The starting design is an antibody Fv that sits against a helix, an adjoining loop and nearby strands of its target, a putative Se/S carrier protein-like domain-containing protein from Eubacteriales.

Target: MDCLAVYDSGNYTIKMCRHFEKKGYAFEVISLPCKIAHTGCSYCLKFPEEYKDMVVAESKAMNYPVRYLYRVVKGHLKNTYEKIPL

Starting design: VH: QVQLVQSGAEVKKPGASVKVSCKASGYTFTNYDIHWVRQAPGQGLEWMGRIKPKDGDTKYAPRLQDRVTMTRDTSTSTVYMELSSLRSEDTAVYYCARAYILSRDLGIFSFYWGQGTTVTVSS VL: DVVMTQSPLSLPVTLGQPASISCKSSQSLLNSNGNFYLNWFQQRPGQSPRRLIYKNFLDDSGVPDRFSGSGSGTDFTLKISRVEAEDVGVYYCMQYLDDPFTFGQGTRLEIK

This is the structural model for those sequences.
């Protein structure tokens, strides 16, 4: 299962993705799905759910707190997204 | 930190083979492809091929495919490039590089080079 | 394979003046979001190539603001608004649309 972390800006999303890449994690920056778009940010960080606690904690420690967190639920024709409380 | 450390310089005679190693550290070895690129003196970069460390899948430049072999050892996080039937034109600096597309949507590409290995082929 | 063609191959420039390096691909590198599967590398004398990052999104990239890139699917340009002595080296474009990744021939930038 994959998670999506939404930040206040695309710049924060890229900085966090670079941070985890330097630590050896293969995370990705993707366009925010239309179904979960919020004002301000058009990109999100995609990563395996097993890293959820690490992503949230380290993002907060770097002063780029995760604003919204979603689980990607694979569907037959398209994905759905379950909001995970922070 | 991500690091790619290559084996030392080699001097070879024409017709011999050379095997260059590239040891990866600071990341999960199997998550990233390793490419080999060489640069003859005073010349540009020539892509030689790549290996996917997860399953060992390889692709080689057509010009070199008869002579190049890439392998990996996941237990040591090391990739090898072997070039056989060496010619003087194979004199070059040989680079390994870790490649990863950080964002397809933004076009951000992560490409991290080793320090290079000089191979000199002379009689 | 995607063929990358650079021009010029040699580019002497006066310090403080602009420089422009062209790269053409044999097929479109455009993605669905309007970005290109193209990157630029700089190789200073005696060093390994290093990545020039598209649009200074990453503060730790070390790429100065005077570097910028543009493109139109198959035609790409790297611009340096004010050439400095540290910019001397060879510049390569590379496509990562498909395996194998391929490079242009390089453009040698030098101060005249």
């Amino acid at each position: 299962m994959d998670c999506l972390a939404v930040y206040d800006s695309g710049n924060y999303t890229i900085k966090m993705c670079r941070h985890f890449e330097k630590k050896g994690y293969a995370f990705e920056v993707i366009s925010l799905p239309c179904k979960i778009a919020h004002t301000g940010c058009s990109y999100c960080l995609k990563f395996p759910e097993e890293y959820k606690d690490m992503v949230v904690a380290e993002s907060k420690a770097m002063n780029y707190p995760v604003r919204y967190l979603y689980r990607v639920v694979k569907g037959h024709l398209k994905n759905t997204y379950e909001k995970i409380p922070l | 930190q991500v690091q790619l450390v290559q084996s030392g310089a080699e001097v070879k005679k024409p017709g011999a083979s050379v095997k260059v190693s590239c040891k990866a550290s600071g990341y999960t070895f199997t998550n990233y492809d390793i490419h080999w690129v060489r640069q003859a003196p005073g010349q540009g970069l020539e892509w030689m091929g790549r290996i996917k460390p997860k399953d060992g899948d390889t692709k080689y430049a057509p010009r070199l495919q008869d002579r190049v072999t890439m392998t990996r050892d996941t237990s040591t996080s090391t990739v090898y490039m072997e070039l056989s039937s060496l010619r003087s034109e194979d004199t070059a600096v040989y680079y390994c590089a870790r490649a990863y597309i950080l964002s397809r949507d933004l076009g951000i590409f992560s490409f991290y080079w080793g320090q290079g290995t000089t191979v000199t082929v002379s009689s | 394979d995607v063929v990358m063609t650079q021009s010029p191959l040699s580019l002497p420039v006066t310090l403080g003046q602009p420089a422009s390096i062209s790269c053409k691909s044999s097929q479109s590198l455009l993605n669905s979001n309007g970005n290109f599967y193209l990157n630029w590398f700089q190789q200073r004398p005696g060093q390994s190539p290093r990545r020039l990052i598209y649009k200074n999104f990453l503060d730790d990239s070390g790429v100065p603001d005077r570097f910028s890139g543009s493109g139109s699917g198959t035609d790409f340009t790297l611009k340096i608004s004010r050439v400095e002595a540290e910019d001397v080296g060879v510049y390569y474009c590379m496509q990562y649309l498909d395996d194998p990744f391929t490079f242009g021939q390089g453009t040698r930038l030098e101060i005249k």

Numbering runs sequentially along each chain, and binder residues are marked heavy or light. The heavy chain's CDR-H3 loop lies along the target strand around Val29 and reaches helix residues Ile14, Cys17 and Glu21. CDR-H1 meets the target loop from Gly24 to Ala26, while the light chain's CDR-L2 faces the helix.

All structures and binding outcomes here are computer predictions, not measurements. Each variant is built on and compared with the reference, the best design so far.

## Heavy Y100R

Heavy Tyr100 rests on target Ala26 and hydrogen bonds to the backbone there and at Phe27. Would Y100R make the complex more or less stable?

Far more stable, the prediction says, and this variant becomes the reference. Arginine keeps the packing and forms a salt bridge with target Glu28. That charge pair probably drives the gain, although neighbouring contacts also shift.

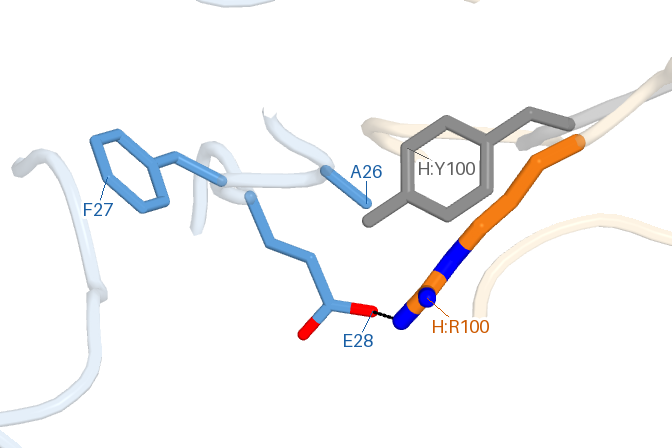
Heavy Y100R beside target Ala26, Phe27 and Glu28, with the old side chain gray, the new one orange and target residues blue. In every panel, a dashed line is a polar contact in that particular model; the discussion ignores those that don't recur across predictions.

## Heavy R100G and D105E

Heavy Arg100 pairs with target Glu28, and heavy Asp105 hydrogen bonds to target Ser31. What happens to binding with R100G and D105E?

Predicted binding falls sharply. Heavy Glu105 adds packing against target Ile30 and Ser31, but heavy Gly100 makes no lasting contact. The missing salt bridge is the likely cause, though the two effects cannot be separated.

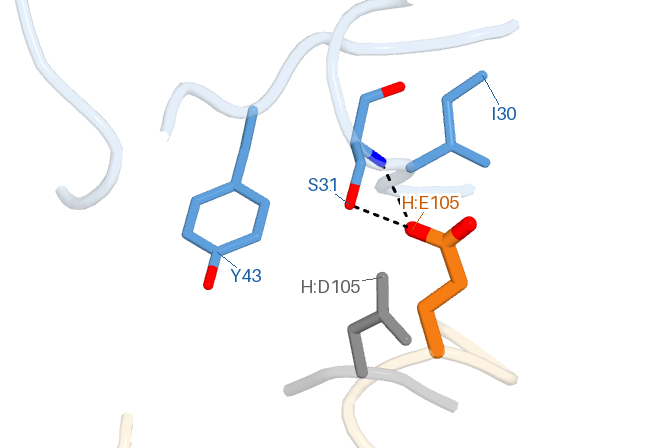
Heavy D105E beside target Ile30, Ser31 and Tyr43.

## Heavy Y32F

Heavy Tyr32 lies against target Ala26 and hydrogen bonds to the backbone of target Tyr25. Does Y32F cost any binding?

No, modelled binding holds, and the reference is unchanged. Phenylalanine lacks the hydroxyl but packs against both residues, suggesting that the hydrogen bond is dispensable.

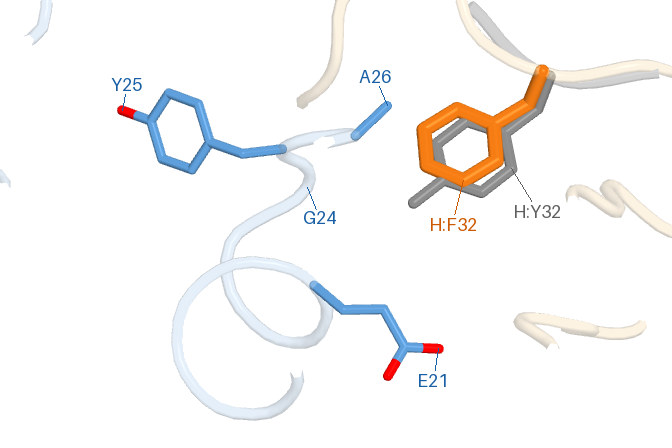
Heavy Y32F beside target Glu21, Gly24, Tyr25 and Ala26.

## Heavy T28I

Heavy Thr28 only grazes target Gly24. How does T28I affect affinity?

It has no discernible effect on computed affinity and is not kept. Isoleucine just brushes target Tyr51, so this position seems too peripheral to matter much.

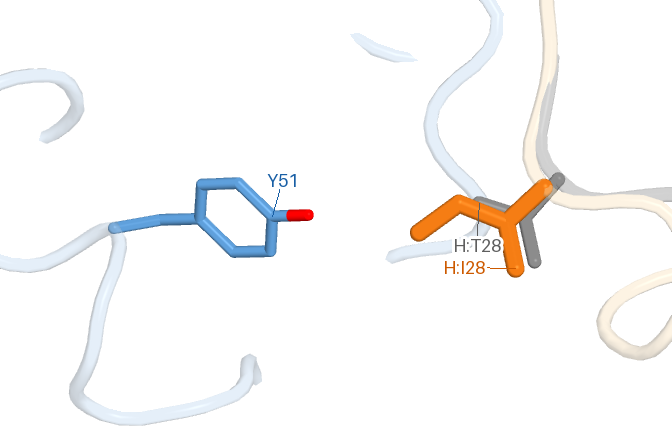
Heavy T28I near target Tyr51.

## Heavy Y32F and R100L

Heavy Tyr32 and Arg100 both touch target Ala26, and the arginine also pairs with target Glu28. Would Y32F with R100L stabilize or destabilize the complex?

The complex is predicted to be less stable, so the reference stands. Both new side chains pack against the target loop, but leucine cannot form a salt bridge. Since Y32F alone is neutral, R100L probably accounts for the loss.

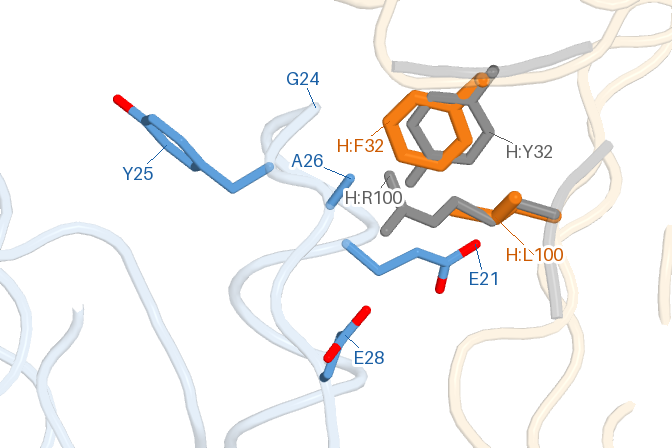
Heavy Y32F and R100L beside target Gly24, Tyr25, Ala26 and Glu28.

## Heavy D105V and light N33V

Heavy Asp105 hydrogen bonds to target Ser31, while light Asn33 has no regular partner on the target. If heavy D105V and light N33V go in, what happens to binding?

Predicted binding increases, and both mutations enter the reference. Heavy Val105 settles against target Ile30 and Tyr43, while light Val33 stays out of contact. A nonpolar side chain plausibly suits that hydrophobic patch better than a carboxylate, but neither mutation is tested alone.

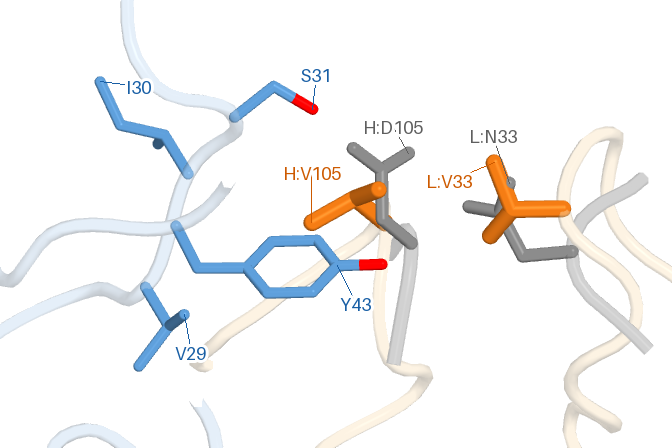
Heavy D105V and light N33V, with target Val29, Ile30, Ser31 and Tyr43.

## Light D60P

Light Asp60 leans on target Lys22 and hydrogen bonds to it through its own backbone. Is any binding lost with D60P?

No, binding is expected to hold, and the reference keeps aspartate. Proline makes no persistent contact, which suggests that this link to the helix contributes little.

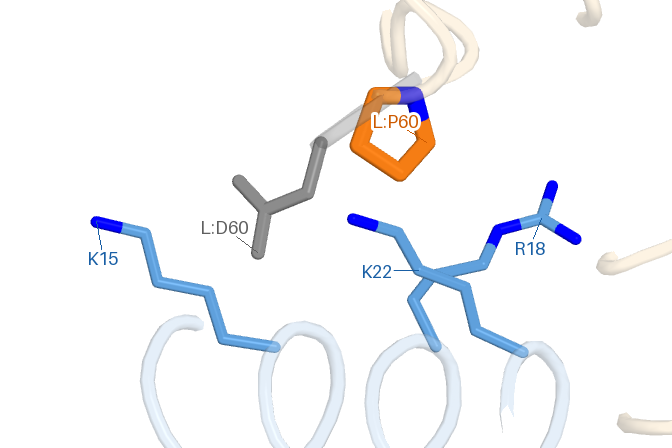
Light D60P near target Lys15, Arg18 and Lys22.

## Heavy Y32V

Heavy Tyr32 covers target Tyr25 and Ala26 and hydrogen bonds to the former's backbone. What does Y32V do to affinity?

Computed affinity drops steeply, and the variant is set aside. Valine loses touch with the loop, and heavy Arg100 loses its bridge to target Glu28. Since phenylalanine is tolerated, the ring seems to be what counts, perhaps also by steadying CDR-H3.

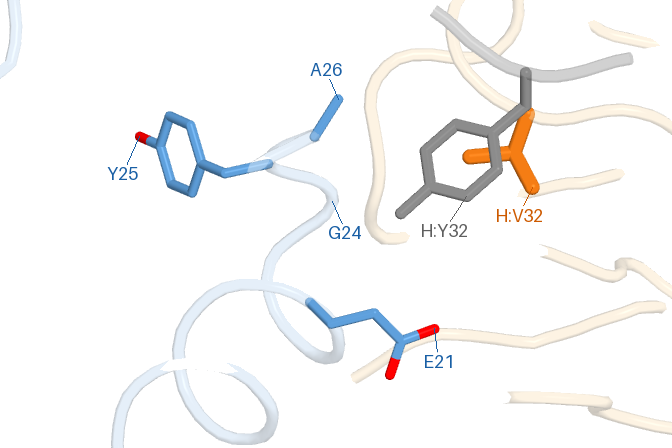
Heavy Y32V near target Glu21, Gly24, Tyr25 and Ala26.

## Heavy Y32F and F109L

Heavy Tyr32 sits on the target loop, and the backbone of heavy Phe109 hydrogen bonds to target Arg18. Would the complex be more or less stable with Y32F and F109L?

More stable in the prediction, and both mutations join the reference. Heavy Phe32 retains the loop packing, and heavy Leu109 retains the backbone bond. The earlier neutral result for Y32F points toward F109L or the combination, but the contacts do not explain the gain.

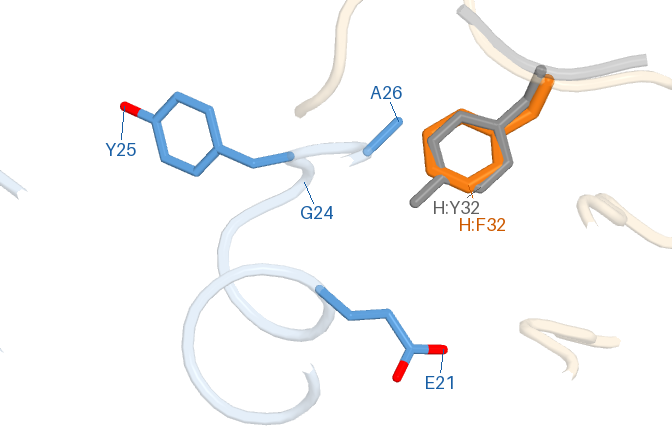
Heavy Y32F beside target Glu21, Gly24, Tyr25 and Ala26.

## Light D60Y

Light Asp60 still touches target Lys22. What happens to binding with D60Y?

Modelled binding stays put, as does the reference. Tyrosine lies against target Lys15 instead, another sign of a permissive position.

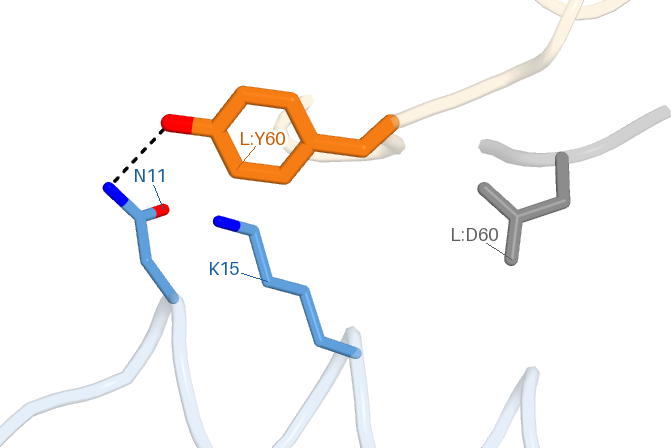
Light D60Y near target Asn11 and Lys15, with the old binder overlaid on the new pose.

## Heavy S103W and light D59V

Heavy Ser103 nestles against target Val29 and hydrogen bonds to its backbone, while light Asp59 has no consistent contact in the reference. Do heavy S103W and light D59V cost any binding?

Yes, the predicted loss is large, and neither is kept. No reliable pose emerges, so new contacts cannot be read. Tryptophan may be too bulky for the serine's place, though the light mutation could contribute.

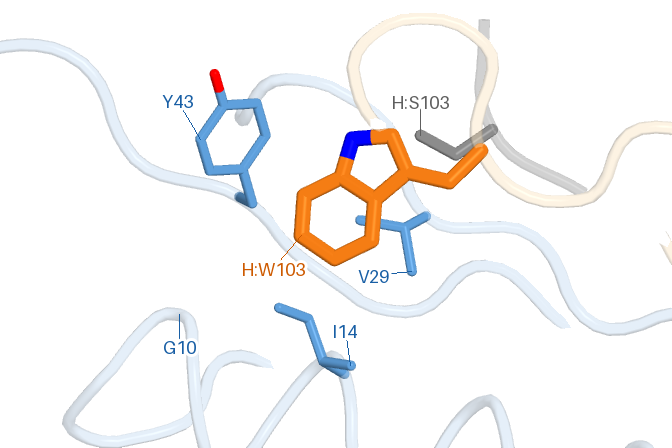
Heavy S103W with target Gly10, Ile14, Val29 and Tyr43.

## Heavy S103I and L109Y

Heavy Ser103 hydrogen bonds to target Val29, and the heavy Leu109 backbone to target Arg18. How does affinity respond to S103I with L109Y?

Predicted affinity decreases greatly, leaving the reference in place. The pose is again uncertain. Isoleucine has no hydroxyl to offer the target backbone, a plausible cause, but the tyrosine may share the blame.

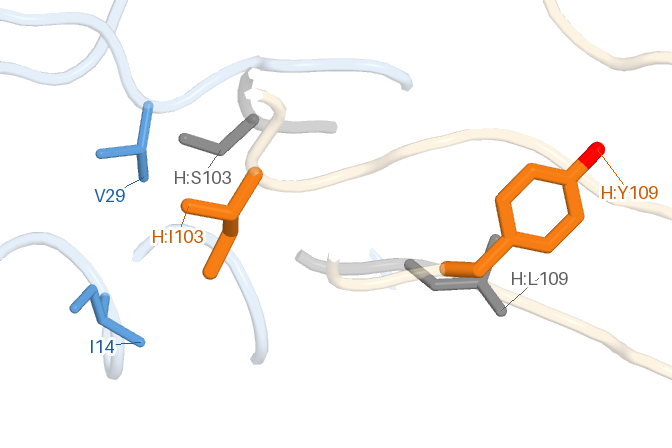
Heavy S103I and L109Y with target Ile14 and Val29.

## Heavy L109E

Heavy Leu109 engages target Arg18 through its backbone. Would L109E make the complex more or less stable?

Far less stable, as modelled, so leucine stays. Glutamate forms no salt bridge with target Arg18 and scarcely reaches it, while heavy Leu102 and Ile108 each lose some packing. A charge here may disturb the shape of CDR-H3.

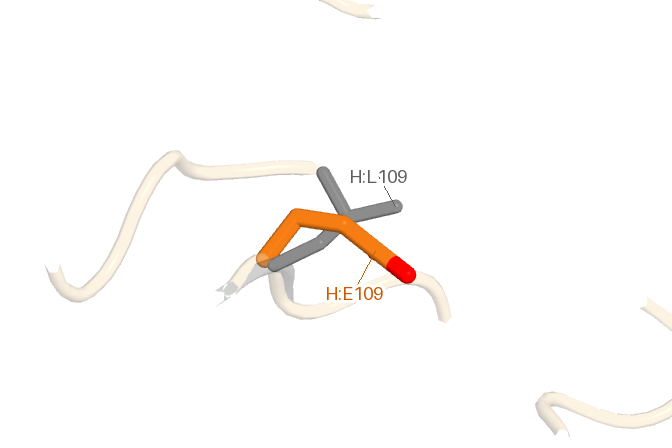
Heavy L109E, with no target residue close enough to be drawn.

## Heavy T28I and light D60N

Heavy Thr28 skims target Gly24, and light Asp60 contacts target Lys22. Where does binding go with heavy T28I and light D60N?

Computed binding stays about level, and neither is carried forward. Heavy Ile28 makes only glancing contact. Light Asn60 lets go of target Lys22, which hydrogen bonds to light Ser61 instead. Both mutated positions again appear tolerant.

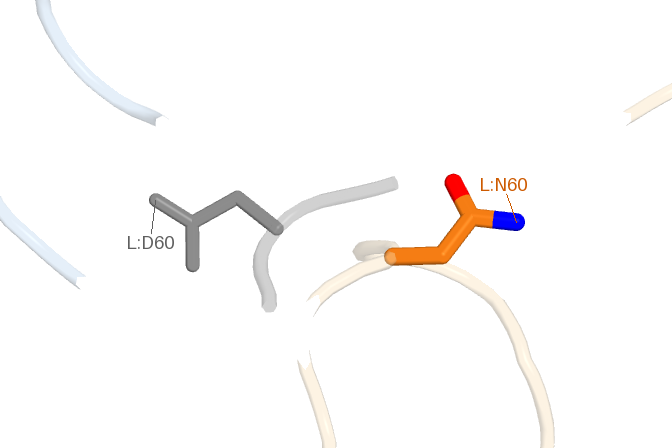
Light D60N, with the old binder overlaid on the new pose and no target residue near enough to draw.

## Heavy L102K and S103V

Heavy Leu102 packs against target Cys17, Glu21 and Ala26 and pairs backbone to backbone with target Val29, which heavy Ser103 also hydrogen bonds to. Is there a binding cost to L102K with S103V?

Yes, a severe one is predicted, and the reference stands. The binder has no dependable placement. Burying a lysine and removing the serine hydroxyl could each be costly, and this pair cannot distinguish them.

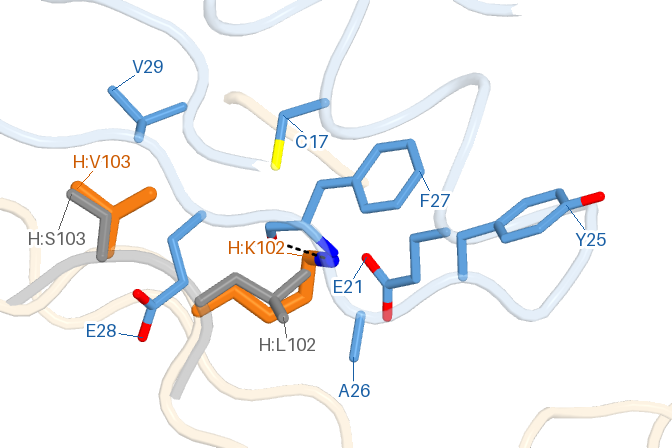
Heavy L102K and S103V with target Cys17, Glu21, Ala26 and Val29.

## Heavy N31G and R100S

Heavy Asn31 lightly brushes target Ala26, while heavy Arg100 packs there and pairs with target Glu28. What effect do N31G and R100S have on affinity?

Expected affinity decreases, and neither is kept. Heavy Gly31 remains marginal, and heavy Ser100 has no sustained contact. Losing the salt bridge is again the likelier explanation.

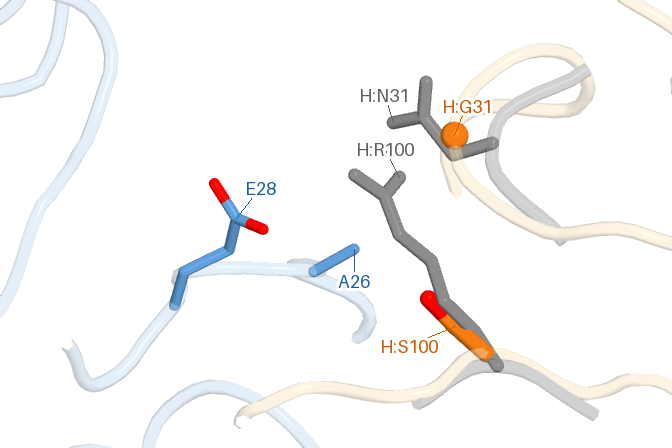
Heavy R100S and N31G near target Ala26 and Glu28.

## Heavy R100S and light S61Y

Heavy Arg100 bridges to target Glu28, whereas light Ser61 has no settled contact. Would heavy R100S with light S61Y leave the complex more or less stable?

Less stable by prediction, so the reference is unchanged. Heavy Ser100 again falls short of the target, and light Tyr61 only grazes target Lys22. Similar losses with different partner mutations implicate R100S.

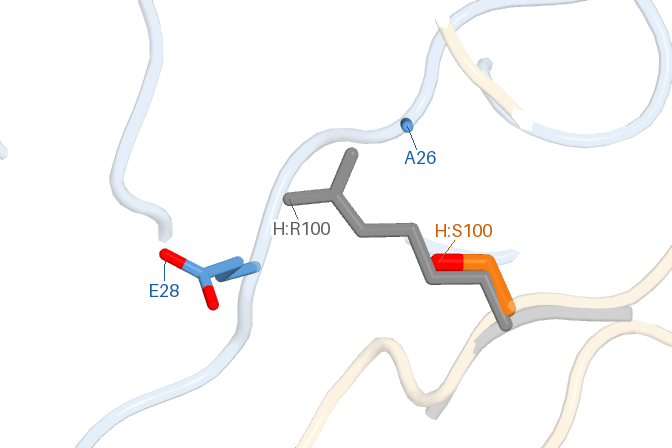
Heavy R100S near target Ala26 and Glu28.

## Heavy S103G

Heavy Ser103 holds target Val29 through packing and a hydrogen bond. What happens to binding with S103G alone?

Predicted binding decreases sharply, and serine stays. Glycine makes only faint contact with target Glu28 and Val29. Crowding cannot explain this loss, so the serine's hydrogen bond probably matters, although glycine may also loosen the loop.

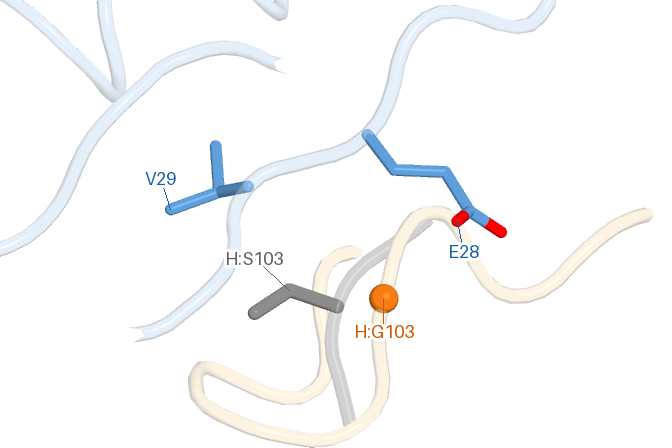
Heavy S103G beside target Glu28 and Val29.

## The design and its target

The best design carries heavy Y32F, Y100R, D105V and F109L with light N33V. It is predicted to bind far better than the start, with a confidently modelled interface.

Final design: VH: QVQLVQSGAEVKKPGASVKVSCKASGYTFTNFDIHWVRQAPGQGLEWMGRIKPKDGDTKYAPRLQDRVTMTRDTSTSTVYMELSSLRSEDTAVYYCARARILSRVLGILSFYWGQGTTVTVSS VL: DVVMTQSPLSLPVTLGQPASISCKSSQSLLNSVGNFYLNWFQQRPGQSPRRLIYKNFLDDSGVPDRFSGSGSGTDFTLKISRVEAEDVGVYYCMQYLDDPFTFGQGTRLEIK

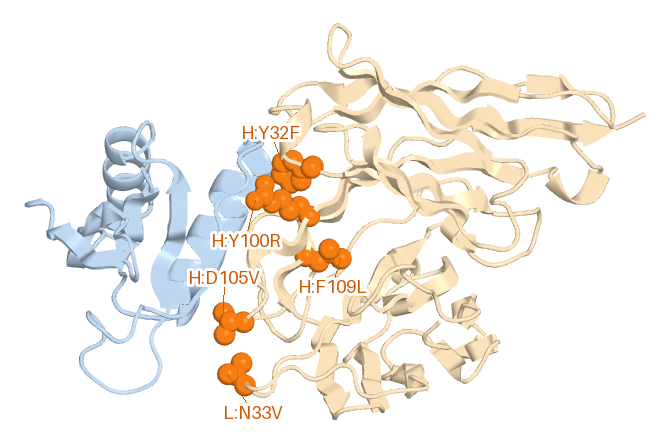
The final complex, with the target pale blue, the binder pale orange and side chains that differ from the start as orange spheres.

The predictions favor a CDR-H3 that follows the target strand closely. Heavy position 100 does best with arginine, which is long and positive enough to pair with target Glu28. Heavy position 103 favors serine, whose small side chain hydrogen bonds to the backbone of target Val29.

Around these polar contacts, the favored surface is nonpolar. Heavy Leu102 lies against target Cys17 and Ala26, and heavy Val105 against target Ile30 and Tyr43, though the evidence for both comes from paired mutations. Heavy Leu106 and Ile108 cover target Ile14 and Val29 but are never varied. Heavy position 32 calls for an aromatic ring over target Tyr25 and Ala26, and heavy position 109 suits a hydrophobic residue such as leucine, with its backbone bonded to target Arg18.

Heavy position 28 and light position 60 accept the substitutions tried with little predicted change. The predictions argue against giving up the charge of heavy Arg100, replacing heavy Ser103 with glycine or a bulkier hydrophobic residue, removing the ring at heavy 32, or placing glutamate at heavy 109 and, less certainly, lysine at heavy 102.